The target is a bacterial DUF2158 domain-containing protein.

Target sequence: MAEIKVGDRVMLKSGGPVMTVNEINDNDVSCQWFEGSNIKGATFVKEVLKKYSSTVSGSGYSNFS

Starting antibody Fv, numbered sequentially along each chain: VH: QVQLVQSGAEVKKPGSSVKVSCKASGGSLINYGASWVRQAPGQGLEWMGWIVKILGYENYAQKFQGRVIITADESSNTAYMELNSLKSEDTAVYYCAKPRPEYTSPTTFTISQIGAIWGQGTMVTVSS VL: DIVLTQTPLSLPVSLGDQASISCRSSQSLLDSDGDTRLHWYLQKPGQSPKLLIYKVSNRFSGVPDRFSGSGSGTDFTLKISRVEAEDLGVYFCSQSLSIDSLTFGAGTKLELK

Predicted complex (target, then binder):
Amino acid sequence: MAEIKVGDRVMLKSGGPVMTVNEINDNDVSCQWFEGSNIKGATFVKEVLKKYSSTVSGSGYSNFS
Amino acid sequence: QVQLVQSGAEVKKPGSSVKVSCKASGGSLINYGASWVRQAPGQGLEWMGWIVKILGYENYAQKFQGRVIITADESSNTAYMELNSLKSEDTAVYYCAKPRPEYTSPTTFTISQIGAIWGQGTMVTVSS
Amino acid sequence: DIVLTQTPLSLPVSLGDQASISCRSSQSLLDSDGDTRLHWYLQKPGQSPKLLIYKVSNRFSGVPDRFSGSGSGTDFTLKISRVEAEDLGVYFCSQSLSIDSLTFGAGTKLELK
Repeated sequence: MAEIKVGDRVMLKSGGPVMTVNEINDNDVSCQWFEGSNIKGATFVKEVLKKYSSTVSGSGYSNFS
Repeated sequence: QVQLVQSGAEVKKPGSSVKVSCKASGGSLINYGASWVRQAPGQGLEWMGWIVKILGYENYAQKFQGRVIITADESSNTAYMELNSLKSEDTAVYYCAKPRPEYTSPTTFTISQIGAIWGQGTMVTVSS
Repeated sequence: DIVLTQTPLSLPVSLGDQASISCRSSQSLLDSDGDTRLHWYLQKPGQSPKLLIYKVSNRFSGVPDRFSGSGSGTDFTLKISRVEAEDLGVYFCSQSLSIDSLTFGAGTKLELK
């Protein structure tokens, strides 16, 4: 729903690591994230991603958008 | 074709600071990061630090901790290295370098600190 | 810090010779993902370093097949099957085992006899 942009933090709707969007080509979204001593990346279709947001105060539980 | 173009040579006095720029064309510096490496005359290569702006990551070699600041500006696609409290031992050529992704499939990759693309270098001379 | 020791420091050759340069690491460069994080660069006089070989044996784009890398663990070798004039310069090995550390060997100068 909300437009995903380069630099946004996202995650898979099914769960997984919080990722940063590094490139968008039409419906293909390239993401990257830290995994140990490595930076990993992968491309996903937009429909499987949701925006990530965290709440500083509240239930101690991150909201996904 | 990604290219890295650095700012021109500088002559500095001991105790001052220098800020070297590294502008990328044909690709983004924020996606895969930028490293800074220096080389004193007749000497080997010495890593200074790395920034991966899009991940909010930066780190510095212990030798330079507290004297070096590495930044990147997305709007100008430029990375910067500022070295403070200059000494004569800081006379060197300063390089920026950028890794490329290593694809393991058409849609997956890994990035490591491999200097695949280098700037032309910036000579900084520190003399009294 | 991971120390990389290159030998020899100077390697005089004639054009057409085979050349071999050694790099020894103070610890294993095998990463948890199964990759070995050892790389080779060439710096020609007055130029920036250029990547030749990454992760032990992978030739970077545009690097001729006369360059080959081998090794594992702590011992690594760069070979040039037939040295050409454009191959002269200083060769550096480098390690990138951690995102917060990068070190280089002292270099091996490949030069004409």

All structures and outcomes described here are computed predictions, plausible but not confirmed by experiment.

## Step 1: Heavy-chain 52 and 54

With isoleucine in place of Val52 and methionine in place of Ile54, both in heavy-chain CDR-H2, the design is a poorer predicted binder. Ile52 keeps the contact with target Ile39 and adds Phe34. Met54 still rests on target Asn22, and gains packing and a backbone hydrogen bond with Thr20. These added contacts do not explain the decline, and the starting design remains the baseline.

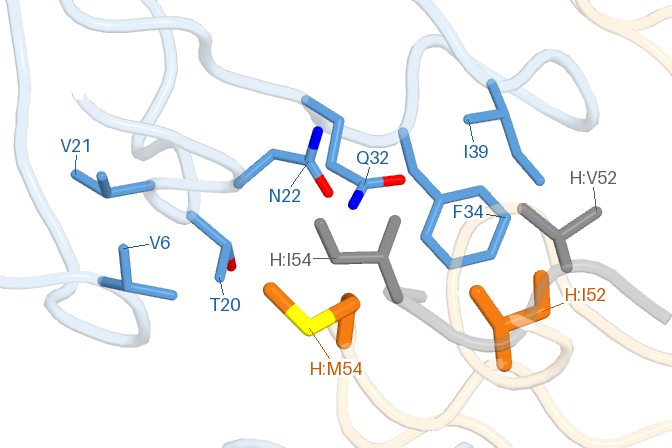
Heavy-chain Ile52 and Met54 near target Thr20, Asn22, Phe34 and Ile39, with old side chains in gray, new ones in orange and target residues in blue. Only one of the repeated predictions is pictured each time, with dashes for its possible hydrogen bonds; the discussion ignores those that don't recur across predictions.

## Step 2: Heavy-chain 109 and 114

Tyrosine in place of Phe109 and valine in place of Ile114, in heavy-chain CDR-H3, are predicted to be harmless. Tyr109 preserves the backbone hydrogen bond to target Gly41, and its hydroxyl-bearing ring now packs against and hydrogen-bonds to Gln32, without evident benefit. Neither residue at 114 engages the target consistently. The baseline stands.

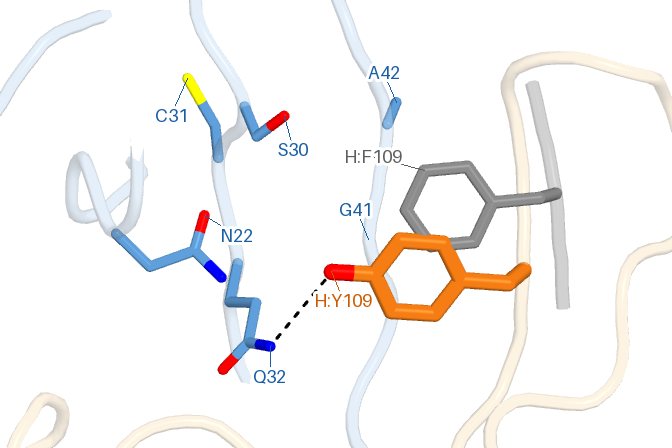
Tyrosine in place of heavy-chain Phe109, beside target Asn22, Gln32 and Gly41.

## Step 3: Heavy-chain 32 and 108

When the heavy chain carries lysine in place of Tyr32 and glycine in place of Thr108, the modelled interface deteriorates. Tyr32 hydrogen-bonds to target Asn22, which the lysine only grazes. Thr108 lies against target Ala42, whereas glycine has no side chain to offer. Either loss could be responsible, and neither mutation is kept.

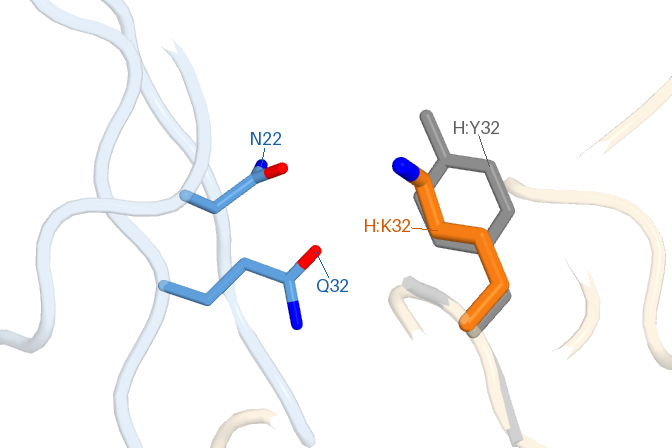
Lysine in place of heavy-chain Tyr32 near target Asn22 and Gln32, with the old binder superposed on the new pose.

## Step 4: Heavy-chain 55 and 109

Isoleucine in place of heavy-chain Leu55, with tyrosine in place of heavy-chain Phe109, leaves predicted binding about level. Ile55 covers target Gln32, Phe34 and Ile39 as leucine does and adds Trp33, while Tyr109 again bonds to Gln32. However, heavy-chain Val52, Thr107 and Thr108 lose their packing, which may offset the gains. The baseline is retained.

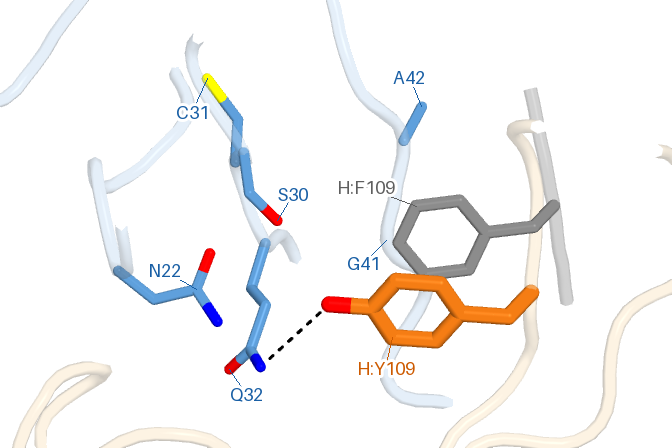
Tyrosine in place of heavy-chain Phe109, with target Gln32, Gly41 and Ala42.

## Step 5: Heavy-chain 108 and 109

A design with lysine in place of heavy-chain Thr108 and leucine in place of heavy-chain Phe109 is expected to be a weaker binder, and is set aside. The original residues lie along a target strand at Ala42 and Gly41. The variant cannot be placed reliably on the target, so disruption of this pairing is only a conjecture.

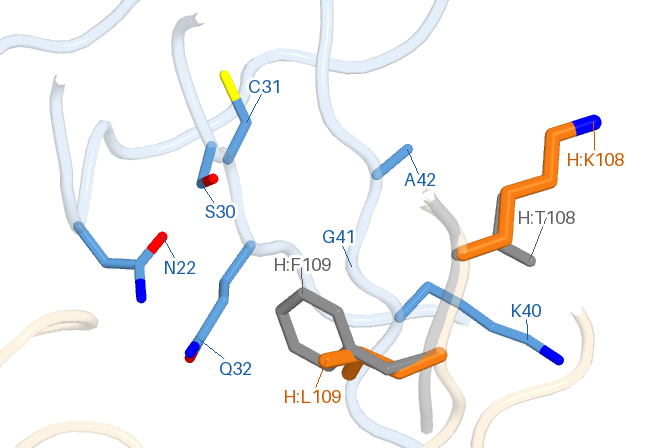
The heavy-chain mutations to Lys108 and Leu109, with target Gln32, Gly41 and Ala42.

## Step 6: Heavy-chain 31 and light-chain 33

With lysine in place of heavy-chain Asn31 and tyrosine in place of light-chain Asp33, the modelled interface improves. Lys31 retains asparagine's packing on target Asn22 and the hydrogen bond to its backbone. Its long, positive side chain also forms a salt bridge with target Glu23, and its backbone bonds to Gln32. Tyr33 gives up aspartate's salt bridge with target Lys40, instead lying against Glu35 and Asn38 and bonding to the Glu35 backbone. The two contributions cannot be separated, and both mutations enter the baseline.

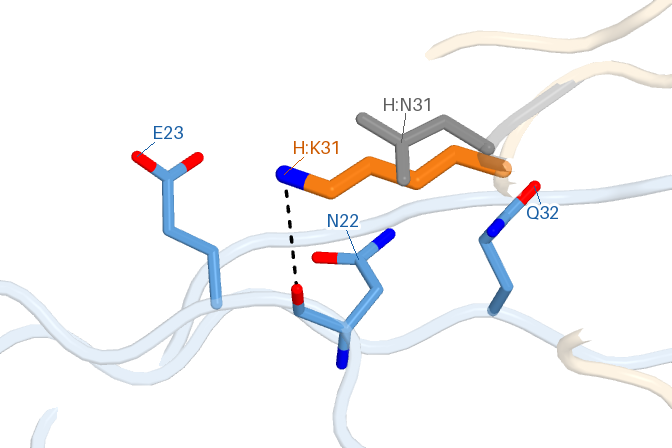
Lysine in place of heavy-chain Asn31 near target Asn22, Glu23 and Gln32, with the old binder superposed on the new pose.

## Step 7: Heavy-chain 57 and light-chain 97

Isoleucine in place of heavy-chain Tyr57 and methionine in place of light-chain Leu97 are predicted to be neutral, and are not adopted. Ile57 still meets target Phe34, suggesting that this contact needs no ring. The Met97 backbone bonds to target Ser37, which leucine only brushes. New hydrogen bonds from heavy-chain Thr110 to target Lys40 and from light-chain Asp35 to target Asn38 bring no net advantage.

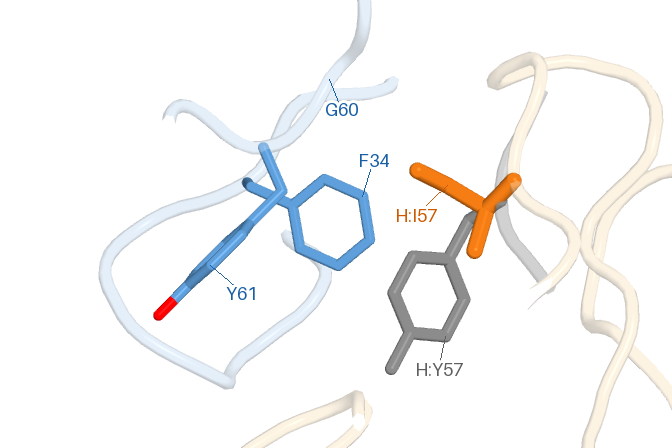
Isoleucine in place of heavy-chain Tyr57, with target Phe34, Gly60 and Tyr61.

## Step 8: Heavy-chain 54 and 110

Valine in place of Ile54 and isoleucine in place of Thr110, both heavy-chain mutations, are predicted to be harmful. Val54 keeps target Asn22 and adds Thr20. Ile110 still leans on target Lys40 but lacks threonine's hydroxyl, and the bond to the Ile39 backbone disappears. Heavy-chain Lys31 also loses its bond to the target Asn22 backbone. These polar losses may account for the result, and the pair is dropped.

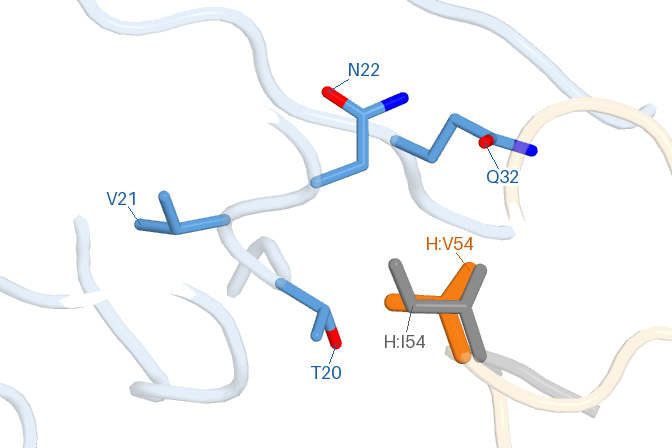
Valine in place of heavy-chain Ile54, near target Thr20 and Asn22.

## Step 9: Heavy-chain 109 and light-chain 37

Tyrosine in place of heavy-chain Phe109, now with glutamine in place of light-chain Arg37, gives a better predicted binder and a new baseline. Tyr109 keeps the backbone pairing with target Gly41 and hydrogen-bonds to both Asn22 and Gln32, amides well suited to a hydroxyl. Gln37 preserves arginine's bond to target Asn38 and adds packing on Ser37.

Nearby, heavy-chain Thr110 gains contacts with target Asn38 and Lys40, and heavy-chain Ser112 bonds to Asn38, although heavy-chain Lys31 loses its bond to Asn22. Since Tyr109 brings no gain in steps 2 and 4, the benefit may come from Gln37 or depend on the surrounding residues.

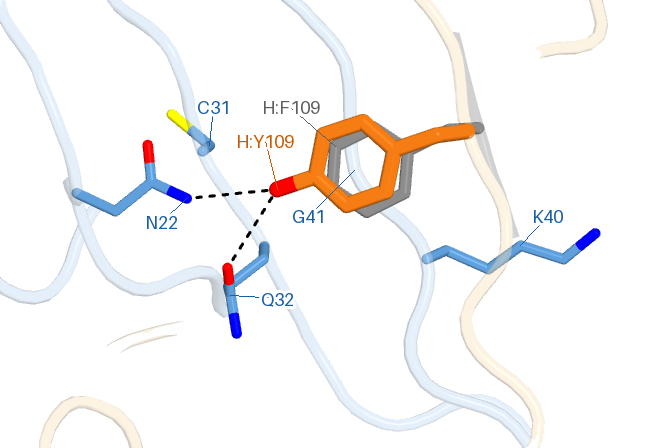
Tyrosine in place of heavy-chain Phe109, among target Asn22, Gln32, Lys40 and Gly41.

## Step 10: Heavy-chain 107 and light-chain 99

With histidine in place of heavy-chain Thr107 and leucine in place of light-chain Ile99, the modelled interface holds steady. His107 loses threonine's packing on target Thr43 but keeps the bond between their backbones, which may be what matters. Leu99, similarly hydrophobic to isoleucine, covers the same target Phe34 and Ser37. Heavy-chain Ser112 releases target Asn38 at no apparent cost. The baseline is unchanged.

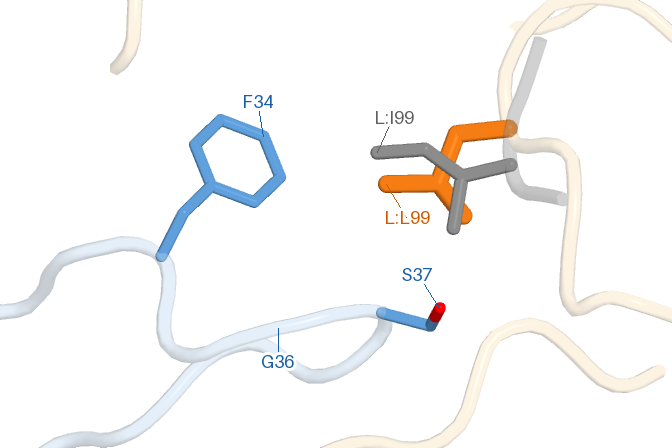
Leucine in place of light-chain Ile99, beside target Phe34, Gly36 and Ser37.

## Step 11: Heavy-chain 54 and 57

Valine in place of heavy-chain Ile54 and histidine in place of heavy-chain Tyr57 yield a comparable predicted binder, which is not carried forward. Each retains its predecessor's target partner, Asn22 and Phe34 respectively. The tolerance of Val54 here points to Ile110 as the likelier liability in step 8.

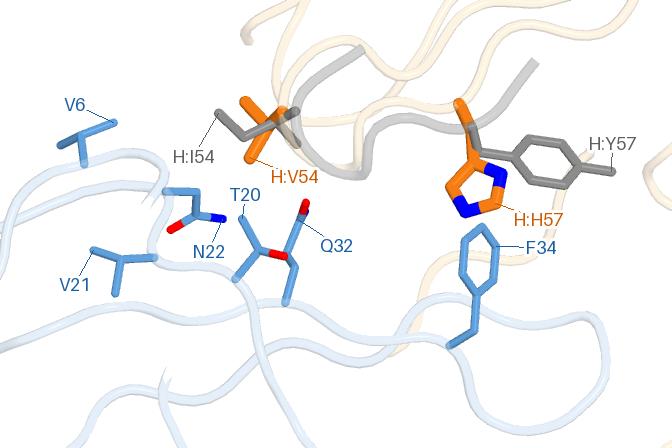
The heavy-chain mutations to Val54 and His57, with target Thr20, Asn22 and Phe34.

## Step 12: Heavy-chain 109 and light-chain 99

Given glutamine in place of heavy-chain Tyr109 and glutamate in place of light-chain Ile99, the design is expected to be a much weaker binder, and is discarded. No dependable bound arrangement emerges, so its contacts are unknown. Removing the ring beside target Gly41 and putting a charge where isoleucine meets the nonpolar target Phe34 are both plausible causes.

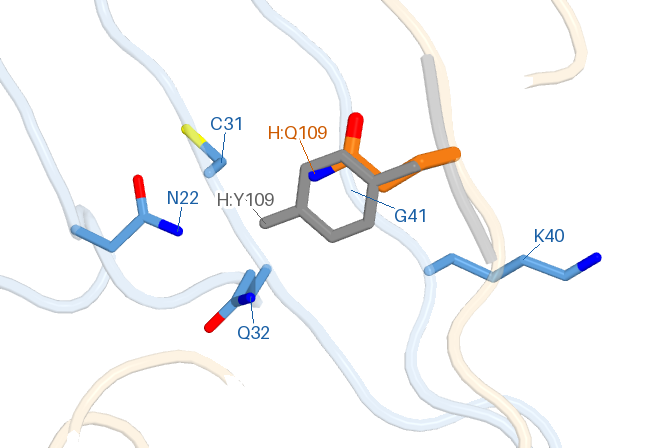
Glutamine in place of heavy-chain Tyr109, with target Asn22, Gln32 and Gly41.

## Step 13: Light-chain 35 and 97

In the light chain, tyrosine in place of Asp35 and lysine in place of Leu97 are predicted to be harmless. The hydrogen bonds from Asp35 to target Asn38 and from the Leu97 backbone to target Ser37 give way to glancing contacts. A new bond from light-chain Asp31 to target Ser37 may compensate. The baseline stays as it is.

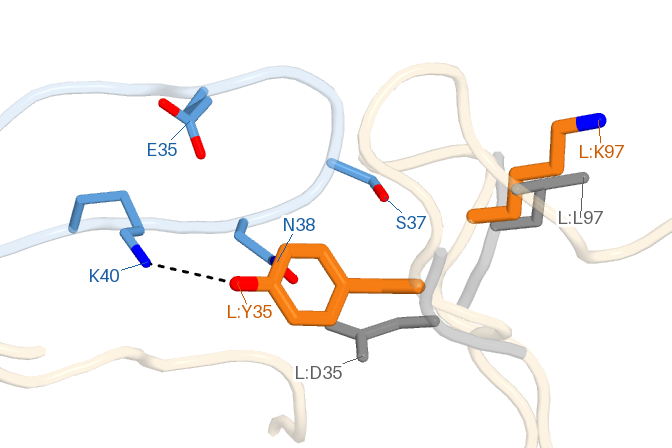
The light-chain mutations to Tyr35 and Lys97, near target Glu35, Ser37, Asn38 and Lys40.

## Step 14: Heavy-chain 55 and 111

With phenylalanine in place of heavy-chain Leu55 and asparagine in place of heavy-chain Ile111, the modelled interface deteriorates sharply. The contacts do not show why: Phe55 keeps leucine's partners and adds target Thr20 and Trp33, while Asn111 retains both packing and backbone bonding with target Ile39. The ring may crowd its site, or a polar amide may be a poor match for Ile39. Both are rejected.

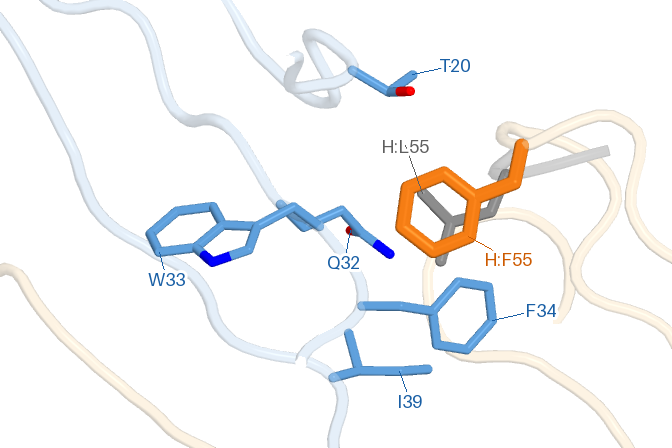
Phenylalanine in place of heavy-chain Leu55, among target Thr20, Gln32, Trp33, Phe34 and Ile39.

## Step 15: Heavy-chain 57 and 112

Phenylalanine in place of heavy-chain Tyr57 and threonine in place of heavy-chain Ser112 are together predicted to be helpful, and join the baseline. Phe57 stays on target Phe34 and also meets Phe64, whereas Thr112 loses serine's hydrogen bond to target Asn38. The backbone bond to target Ser37 shifts from light-chain Leu97 to Ser96. A wholly nonpolar ring may suit the target phenylalanines, though its effect is not isolated.

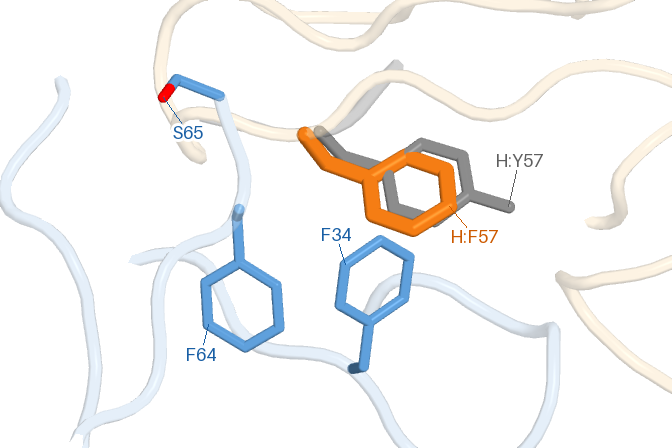
Phenylalanine in place of heavy-chain Tyr57, with target Phe34, Phe64 and Ser65.

## Step 16: Heavy-chain 31 and 112

Glycine in place of heavy-chain Lys31 and isoleucine in place of heavy-chain Thr112 make a far poorer predicted binder. Glycine keeps the backbone bond to target Gln32 but forfeits the Glu23 salt bridge and the packing on Asn22. Heavy-chain Ile54 and Tyr109 also lose hold of target Asn22. Ile112 makes no lasting contact, but threonine hardly does either, so removal of the lysine seems the likelier cause. The baseline is kept.

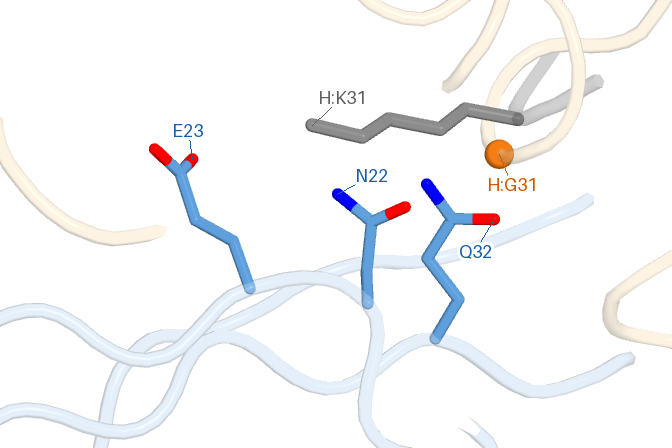
Glycine in place of heavy-chain Lys31, near target Asn22, Glu23 and Gln32.

## Step 17: Heavy-chain 50 and light-chain 37

Phenylalanine in place of heavy-chain Trp50, with arginine back in place of light-chain Gln37, is predicted to be very harmful. The smaller ring contacts target Ile39 instead of Phe34. Arg37 bonds to target Ser37 as well as Asn38, but light-chain Ser96 and Asp35 lose their own bonds to those residues. Reduced cover of Phe34 or disturbance by the longer arginine could each contribute, and neither mutation is retained.

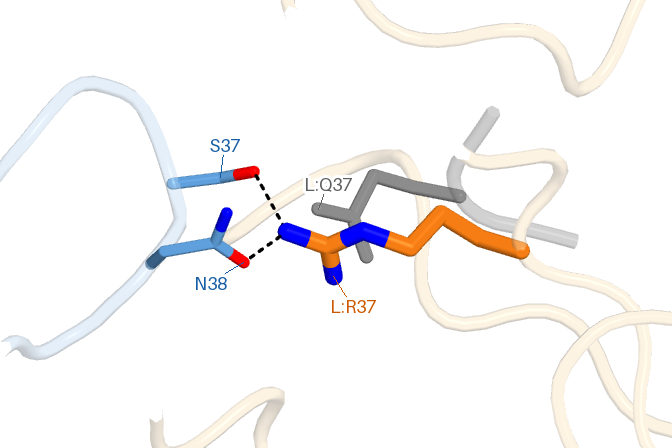
Arginine in place of light-chain Gln37, beside target Ser37 and Asn38.

## The resulting design and the target's preferences

The best design overall is the baseline from step 15: VH: QVQLVQSGAEVKKPGSSVKVSCKASGGSLIKYGASWVRQAPGQGLEWMGWIVKILGFENYAQKFQGRVIITADESSNTAYMELNSLKSEDTAVYYCAKPRPEYTSPTTYTITQIGAIWGQGTMVTVSS VL: DIVLTQTPLSLPVSLGDQASISCRSSQSLLDSYGDTQLHWYLQKPGQSPKLLIYKVSNRFSGVPDRFSGSGSGTDFTLKISRVEAEDLGVYFCSQSLSIDSLTFGAGTKLELK

It carries heavy-chain Lys31, Phe57, Tyr109 and Thr112 with light-chain Tyr33 and Gln37. It is expected to be a much stronger binder than the starting design, although its interface is modelled with only moderate confidence.

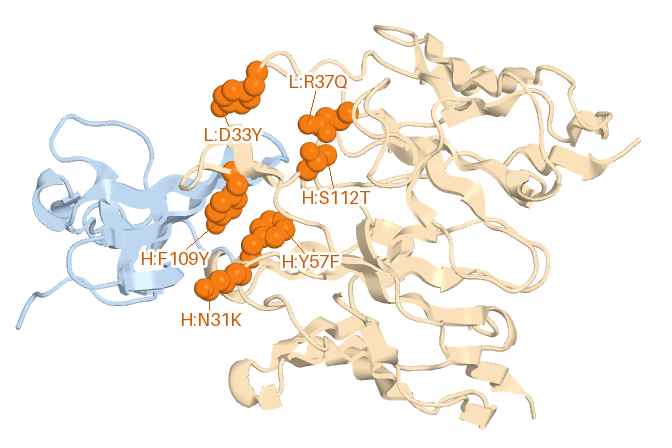
The final complex, with the target in pale blue, the binder in pale orange and side chains that differ from the start as orange spheres.

The predictions favor a CDR-H3 that runs alongside the target strand, with heavy-chain 107, 109 and 111 bonded backbone to backbone with target Thr43, Gly41 and Ile39. Side-chain preferences are inferred from paired mutations, but they point to an aromatic ring at 109, a hydroxyl-bearing threonine at 110 and a hydrophobic residue at 111.

Around target Phe34 and Ile39, the favored surface is largely nonpolar: heavy-chain Trp50, Val52, Leu55 and Phe57, with isoleucine or leucine at light-chain 99. At the polar flanks, the predictions favor a lysine at heavy-chain 31 that reaches target Glu23, a tyrosine at light-chain 33 against target Glu35, and glutamine at light-chain 37 facing target Asn38. Heavy-chain 57 and 107 and light-chain 35 and 97 tolerate some variety.

The changes to avoid are those found in poorer predicted binders: glycine at heavy-chain 31 or 108, loss of the ring at heavy-chain 32 or 109, a smaller ring at heavy-chain 50, polar residues at heavy-chain 111 or light-chain 99, and larger or longer side chains at heavy-chain 52, 54 or 55, even when they add contacts.